Shaping a minibinder against a YokE-like PH domain

A methionine sits in a target loop beside a stretch of beta strands carrying hydrophobic side chains. Together they form the site examined here, on a YokE-like PH domain-containing protein from Macrococcus. Every structure and binding effect described below is computed, not measured.

The target: MSELFNENELSPSEKRGPGVVGTIEFQMGDQTEFTGEYMPTNKRFFMIVDMNGQPYQRVMSYDEIKGVEVEDDAVIVEFSIGKIKMRDIGNGTAQVFADFVNEHIK

The starting minibinder, 86 residues long: GKPRIRFDLDDPEIYDEVKDFLDPSADIEVKEDKKGNPYAKAEHSNGDSLKLNWNKDTGEVTIAVKKKGRRLLFFVRAKDQVEIIQ

The predicted pose of the binder on its target:
Amino acid sequence: MSELFNENELSPSEKRGPGVVGTIEFQMGDQTEFTGEYMPTNKRFFMIVDMNGQPYQRVMSYDEIKGVEVEDDAVIVEFSIGKIKMRDIGNGTAQVFADFVNEHIK
Amino acid sequence: GKPRIRFDLDDPEIYDEVKDFLDPSADIEVKEDKKGNPYAKAEHSNGDSLKLNWNKDTGEVTIAVKKKGRRLLFFVRAKDQVEIIQ
Repeated sequence: MSELFNENELSPSEKRGPGVVGTIEFQMGDQTEFTGEYMPTNKRFFMIVDMNGQPYQRVMSYDEIKGVEVEDDAVIVEFSIGKIKMRDIGNGTAQVFADFVNEHIK
Repeated sequence: GKPRIRFDLDDPEIYDEVKDFLDPSADIEVKEDKKGNPYAKAEHSNGDSLKLNWNKDTGEVTIAVKKKGRRLLFFVRAKDQVEIIQ
């Protein structure tokens, strides 16, 4: 699976962490599944979603994230507004991603 | 008056990105999809755009914004942060 994250989004002192690529579940129009990426860095958290061939992104601070759980072969990220599931992870390691993010929100 | 969307967002980043579409010159039409979920979109003549989708079952609103070569995605709760003004 190819990454969606663009390295040019990083600030000069910012280093990428262990990201994951998979199928993100949310509703936009008639679609409920999107190829997406979570890219945590040493400073921020990037969520990138491929919407009909165009990358949309949300950049968050770690204080907007309540936690990450690993269930079977999926990650569930809890944001302040609710939980968003990524399944069918084809790039990255769910537990490595989850451990990294959970260390940065404490 | 004509239908429009009022944003009452607590997150100033989200508000700053969507406020340009609250101008009367950016007509916002609220529609319903075949499942009864409200949705809206607005476009400026320069190609900037806003799309909103409400999930009536969960109360979630997804906001997709295209501005100045940037494509941004936000998630918010309906009824506390976004309302339709008829």

The binder's sixth strand pairs with the backbone of target Gln57, while its fourth and fifth strands cover that methionine, target Met28. Each round makes two substitutions in the current lead, initially the starting binder, and they carry forward only if the variant ranks higher.

1. Thr62→Met + Phe75→Glu. Binder Thr62 touches target Phe26 and Met28 and hydrogen-bonds to the Gln27 backbone; Phe75 lies against target Phe26, Met47, Ile81 and Ile84. This variant roughly matches the current lead in predicted binding. Met62 loses the hydrogen bond and Glu75 retains only target Ile81, so the contacts do not explain the tie.

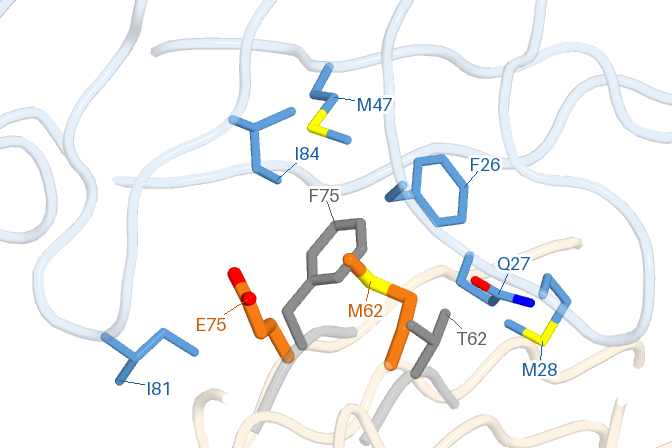
Thr62→Met + Phe75→Glu near target Phe26, Met28 and Ile81, with old side chains gray, new ones orange and target residues blue. Throughout, dashed lines are the polar contacts of just the one model drawn; the description keeps to bonds found in a majority of the models.

2. Arg71→Trp + Leu72→Thr. On the sixth strand, Arg71 lies along target Gln54, Pro55 and Tyr56, hydrogen-bonding to Gln54 and the Gln57 backbone; Leu72 only grazes the target. The pair is predicted to disfavor binding. The variant cannot be placed reliably, perhaps because a rigid indole fits poorly where a flexible chain lay.

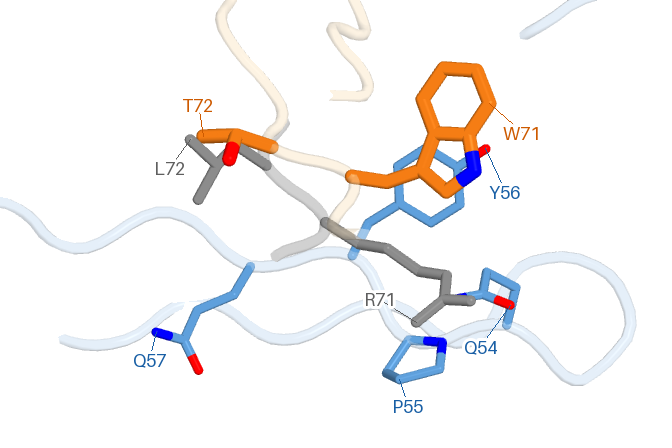
Arg71→Trp + Leu72→Thr beside target Gln54, Pro55, Tyr56 and Gln57.

3. Asn53→Tyr + Glu60→Ile. Asn53, on the fourth strand, touches target Met28 and hydrogen-bonds to the Gly29 backbone; Glu60, on the fifth, has no lasting contact. These substitutions greatly help predicted binding, and both carry forward. Tyr53 spreads across target Gln27, Met28 and Gly29 and hydrogen-bonds to Gln27, while Ile60 and binder Arg77 reach target Ile81. Better coverage of either loop could account for the gain.

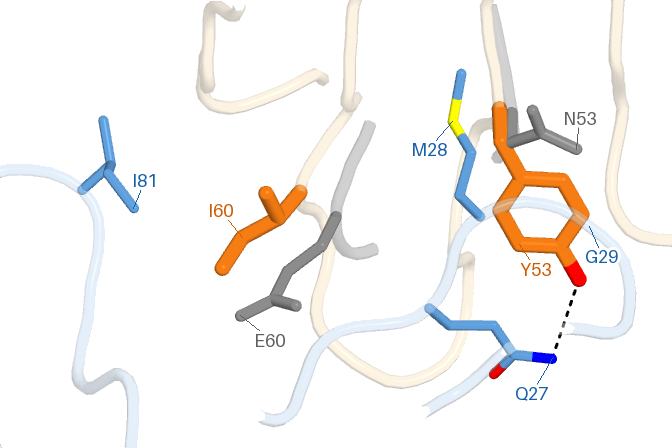
Asn53→Tyr + Glu60→Ile with target Gln27, Met28, Gly29 and Ile81.

4. Leu52→Ser + Ile60→Leu. Leu52, on the fourth strand, brushes target Met28, and Ile60 rests against target Ile81. Modelled binding is about level with the current lead, which stays. Both contacts persist, suggesting that either aliphatic side chain can serve at position 60.

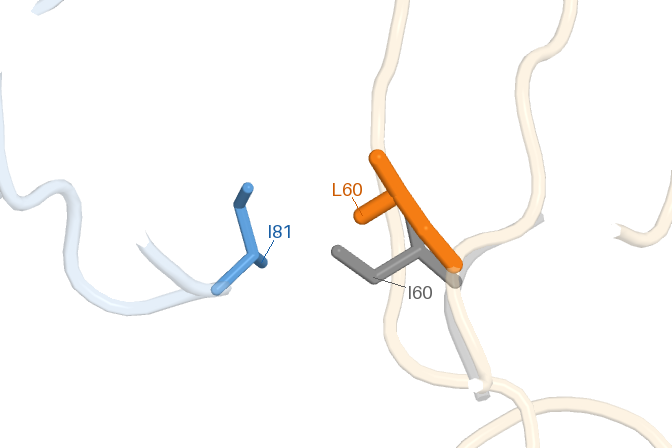
Ile60→Leu next to target Ile81.

5. Tyr53→Pro + Leu73→His. Tyr53 covers the target's Met28 loop, while Leu73, on the sixth strand, touches target Val49 and pairs with the Gln57 backbone. Together they strongly disfavor predicted binding, and no dependable arrangement emerges. Proline may disrupt its strand, and histidine brings polarity to a hydrophobic surface; either could be responsible.

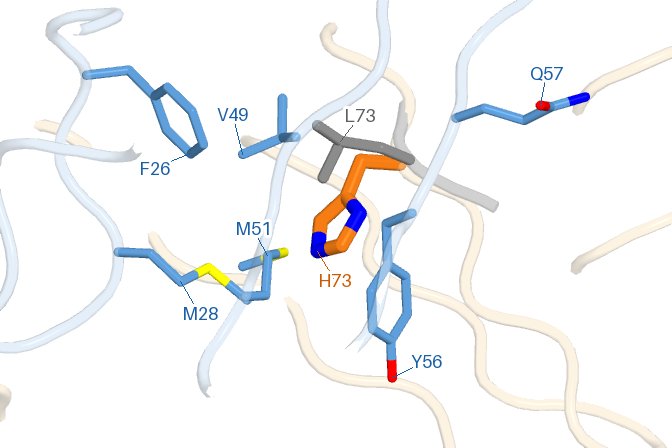
Leu73→His, overlaid on the earlier design's pose, near target Val49, Met51 and Gln57.

6. Leu72→Tyr + Arg77→Met. Leu72 skims target Tyr56 and Gln57; farther along the strand, Arg77 touches target Ile81 and hydrogen-bonds to its backbone. The pair is expected to hinder binding. Tyr72 remains peripheral, and Met77 keeps the contact without the hydrogen bond. That loss need not be the cause, since the tyrosine could also disturb the strand.

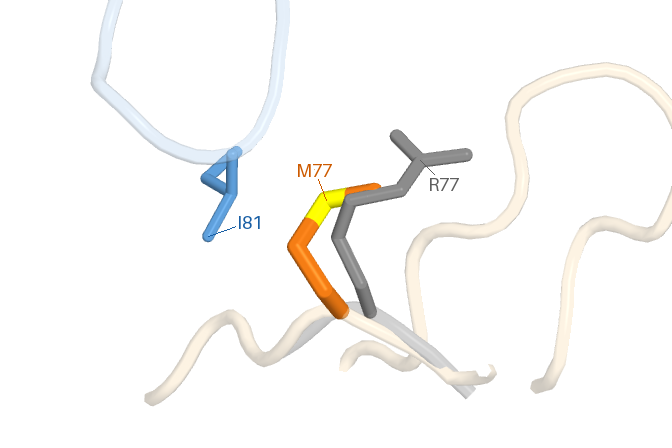
Arg77→Met beside target Ile81.

7. Arg71→Lys + Phe74→Trp. Arg71 runs along target Gln54 through Gln57, and Phe74, on the same binder strand, leans on target Arg58. The variant falls far short of the current lead in computed binding. Its placement is uncertain. The larger ring may crowd its surroundings, though this round cannot separate the substitutions.

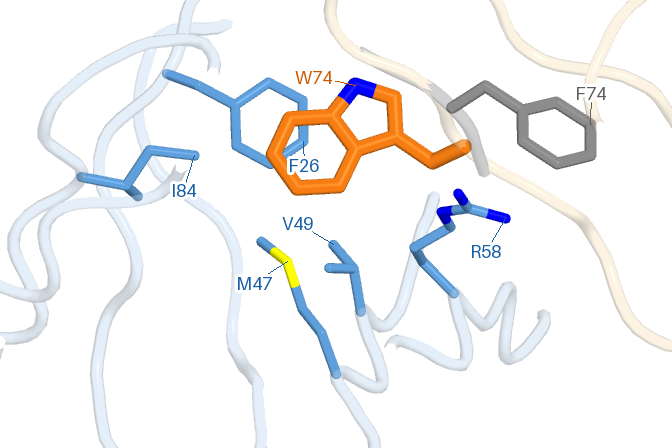
Phe74→Trp, overlaid on the earlier design's pose, near target Met47, Val49 and Arg58.

8. Arg71→Leu + Phe75→Met. Arg71 hydrogen-bonds to target Gln54, and Phe75 occupies the hydrophobic patch around target Met47. The predicted influence on binding is about neutral, so neither is kept. Leu71 loses that bond but preserves the packing and backbone pairing, and Met75 reaches the same residues as phenylalanine, which plausibly explains the tie.

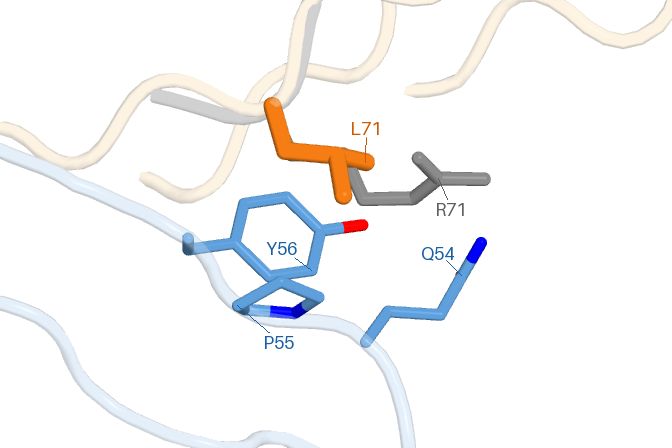
Arg71→Leu against target Gln54, Pro55 and Tyr56.

9. Arg71→Lys + Phe75→Met. Again the outgoing residues are the arginine beside target Gln54 and the phenylalanine in the hydrophobic patch. This combination helps modelled binding and becomes the current lead. Lys71 keeps the packing and backbone pairing without the Gln54 bond, and Met75 adds target Arg58. Only position 71 differs from round 8, so lysine appears preferable to leucine here, perhaps because its flexible chain packs while its charged tip stays solvated.

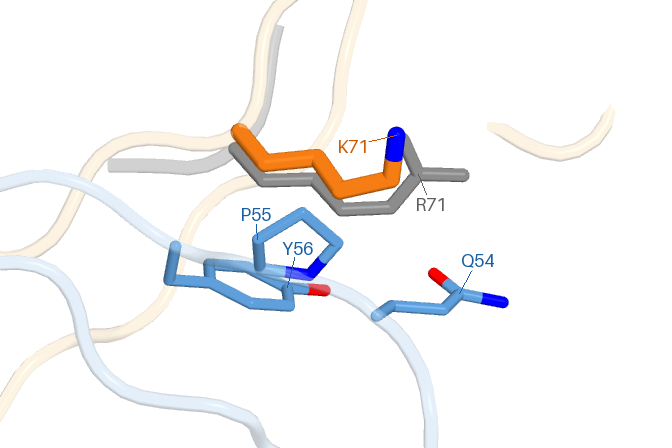
Arg71→Lys against target Gln54, Pro55 and Tyr56.

10. Tyr53→Trp + Val65→Ala. Tyr53 hydrogen-bonds to target Gln27, while Val65, on the fifth strand, just reaches target Tyr56. The variant underperforms the current lead in predicted binding. Trp53 still covers the loop but lacks the bond, and binder Ala64 gains target Met51. The missing hydroxyl may matter, as may the smaller side chain at 65.

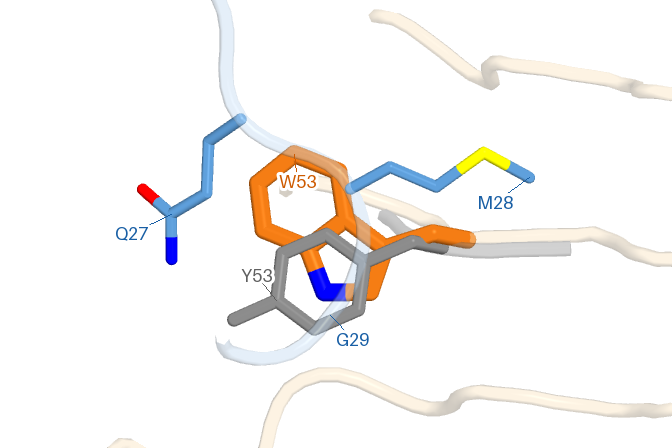
Tyr53→Trp over target Gln27, Met28 and Gly29.

11. Lys35→Arg + Val76→Asn. Lys35, in a binder loop, lightly touches target Gln27, and Val76, on the sixth strand, grazes target Ile81. The pair is computed to disfavor binding sharply. Both contacts remain marginal and offer no explanation. One possibility is that asparagine, a poorer strand former than valine, destabilizes the binder.

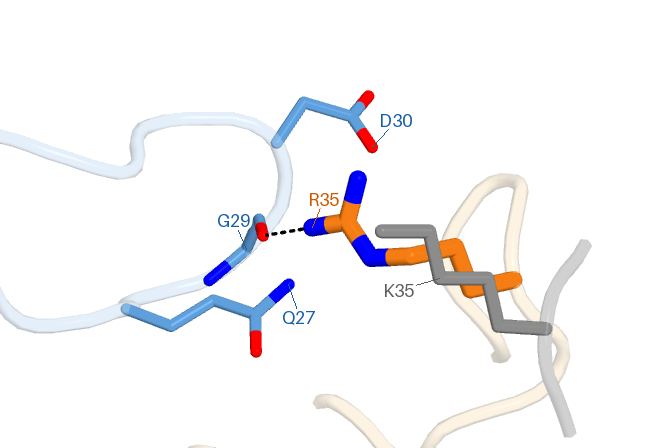
Lys35→Arg near target Gln27, Gly29 and Asp30.

12. Lys35→Leu + Met75→Tyr. Lys35 sits at the fringe near target Gln27, whereas Met75 contacts target Phe26, Met47, Arg58, Ile81 and Ile84. These substitutions severely hinder predicted binding, leaving no trustworthy model of the complex. Phenylalanine fits at 75 in earlier leads, so a ring alone is an unlikely cause; the added hydroxyl or the altered loop may be at fault.

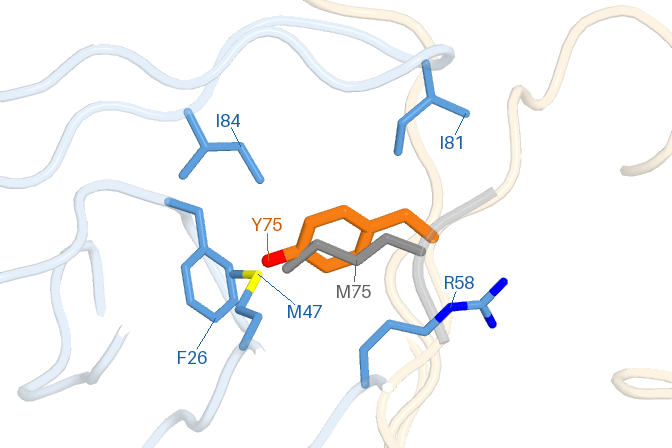
Met75→Tyr among target Phe26, Met47, Arg58, Ile81 and Ile84.

13. Leu72→Gly + Leu73→Ala. Leu72 has little contact, but Leu73 meets target Val49, Met51 and Arg58 and pairs with Gln57. Expected binding drops far below that of the current lead. No clear docking position emerges. Alanine offers much less hydrophobic surface, and glycine probably loosens the pairing strand.

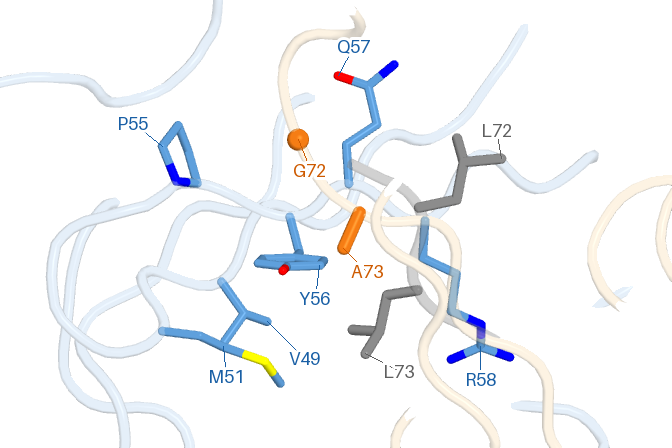
Leu72→Gly + Leu73→Ala, overlaid on the earlier design's pose, near target Val49, Met51, Gln57 and Arg58.

14. Trp54→Ile + Arg77→Pro. Trp54, on the fourth strand, makes no consistent target contact, and Arg77 hydrogen-bonds to the backbone of target Ile81. The pair favors predicted binding and joins the current lead. Ile54 stays off the interface and Pro77 hardly reaches Ile81, but binder Asp33 now hydrogen-bonds to target Gln27 and touches Gly29, despite nearing the like-charged Asp30. The benefit may be indirect, through a shift in how the binder sits.

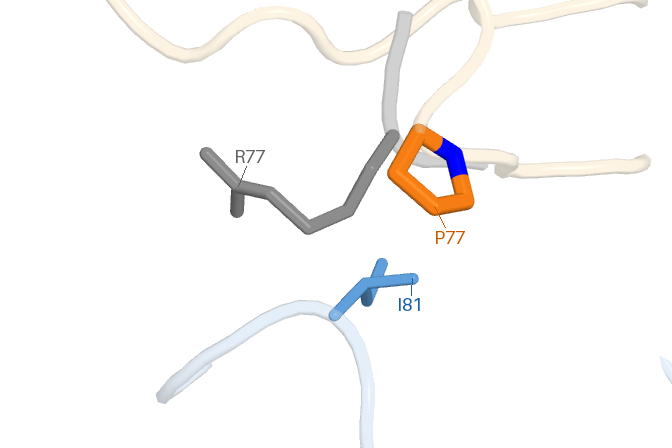
Arg77→Pro beside target Ile81.

15. Tyr39→Gln + Leu72→Ser. Tyr39, on the third strand, rests on target Met28 and Gly29, while Leu72 skims target Tyr56 and Gln57. The change hinders modelled binding. Gln39 merely brushes Gly29, Ser72 stays peripheral, and contacts around target Arg58 rearrange. Losing the ring over Met28 is a plausible cost, though serine may also weaken its strand.

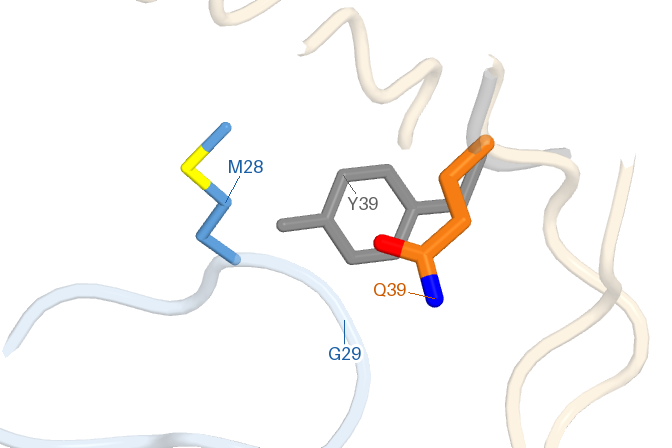
Tyr39→Gln next to target Met28 and Gly29.

16. Tyr39→Asn + Tyr53→His. Both tyrosines cover target Met28 and Gly29, and Tyr53 also hydrogen-bonds to target Gln27. This variant trails the current lead by a wide margin in predicted binding. Asn39 trades its packing for a hydrogen bond to the Gly29 backbone, His53 loses the Gln27 bond, and binder Lys66 leaves target Tyr56. Smaller polar side chains probably cover this loop less well.

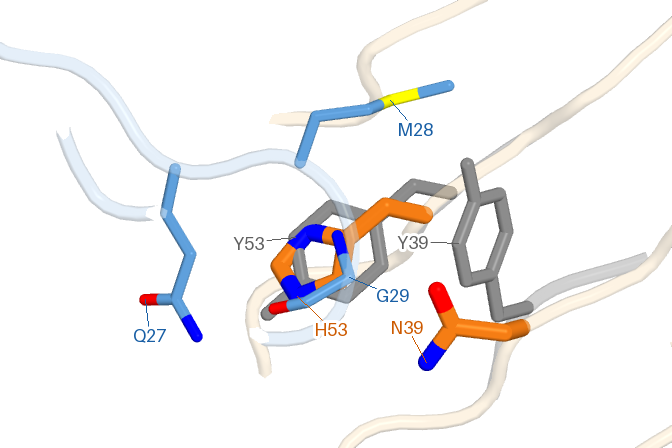
Tyr39→Asn + Tyr53→His around target Gln27, Met28 and Gly29.

The best design overall comes from round 14 and ranks far above the start in predicted binding. It carries Asn53→Tyr + Trp54→Ile + Glu60→Ile + Arg71→Lys + Phe75→Met + Arg77→Pro.

Its sequence: GKPRIRFDLDDPEIYDEVKDFLDPSADIEVKEDKKGNPYAKAEHSNGDSLKLYINKDTGIVTIAVKKKGRKLLFMVPAKDQVEIIQ

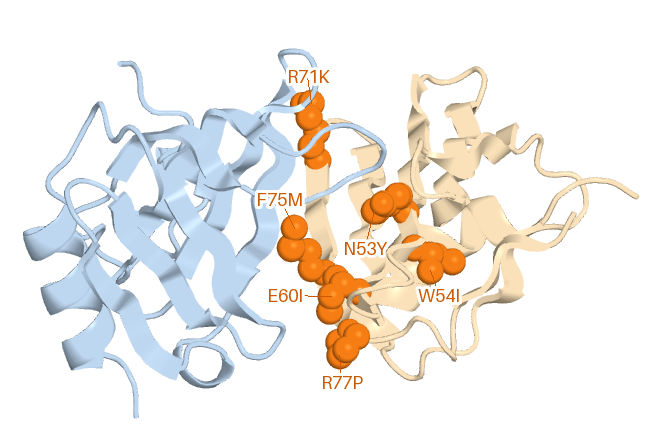
The final complex, with the target pale blue, the binder pale orange and side chains that differ from the start as orange spheres.

The predictions favor a binder that covers the target's Met28 loop while pairing a strand with target Gln57. Over the loop, they prefer tyrosines at binder positions 39 and 53, the latter hydrogen-bonding to target Gln27. Along the strand, they favor lysine at 71 against target Gln54 through Tyr56, leucine at 73 against target Val49 and Met51, and methionine at 75 in the patch around target Met47, although that position tolerates some variety. Isoleucine or leucine at 60 suits target Ile81.

Because substitutions come in pairs, the warnings are tentative. The predictions argue against replacing either tyrosine, making 73 small or polar, and putting tryptophan at 71 or 74 or tyrosine at 75. They also favor keeping binder Lys35, Leu72 and Val76, since variants that alter them fare worse despite how little contact these residues make when substituted.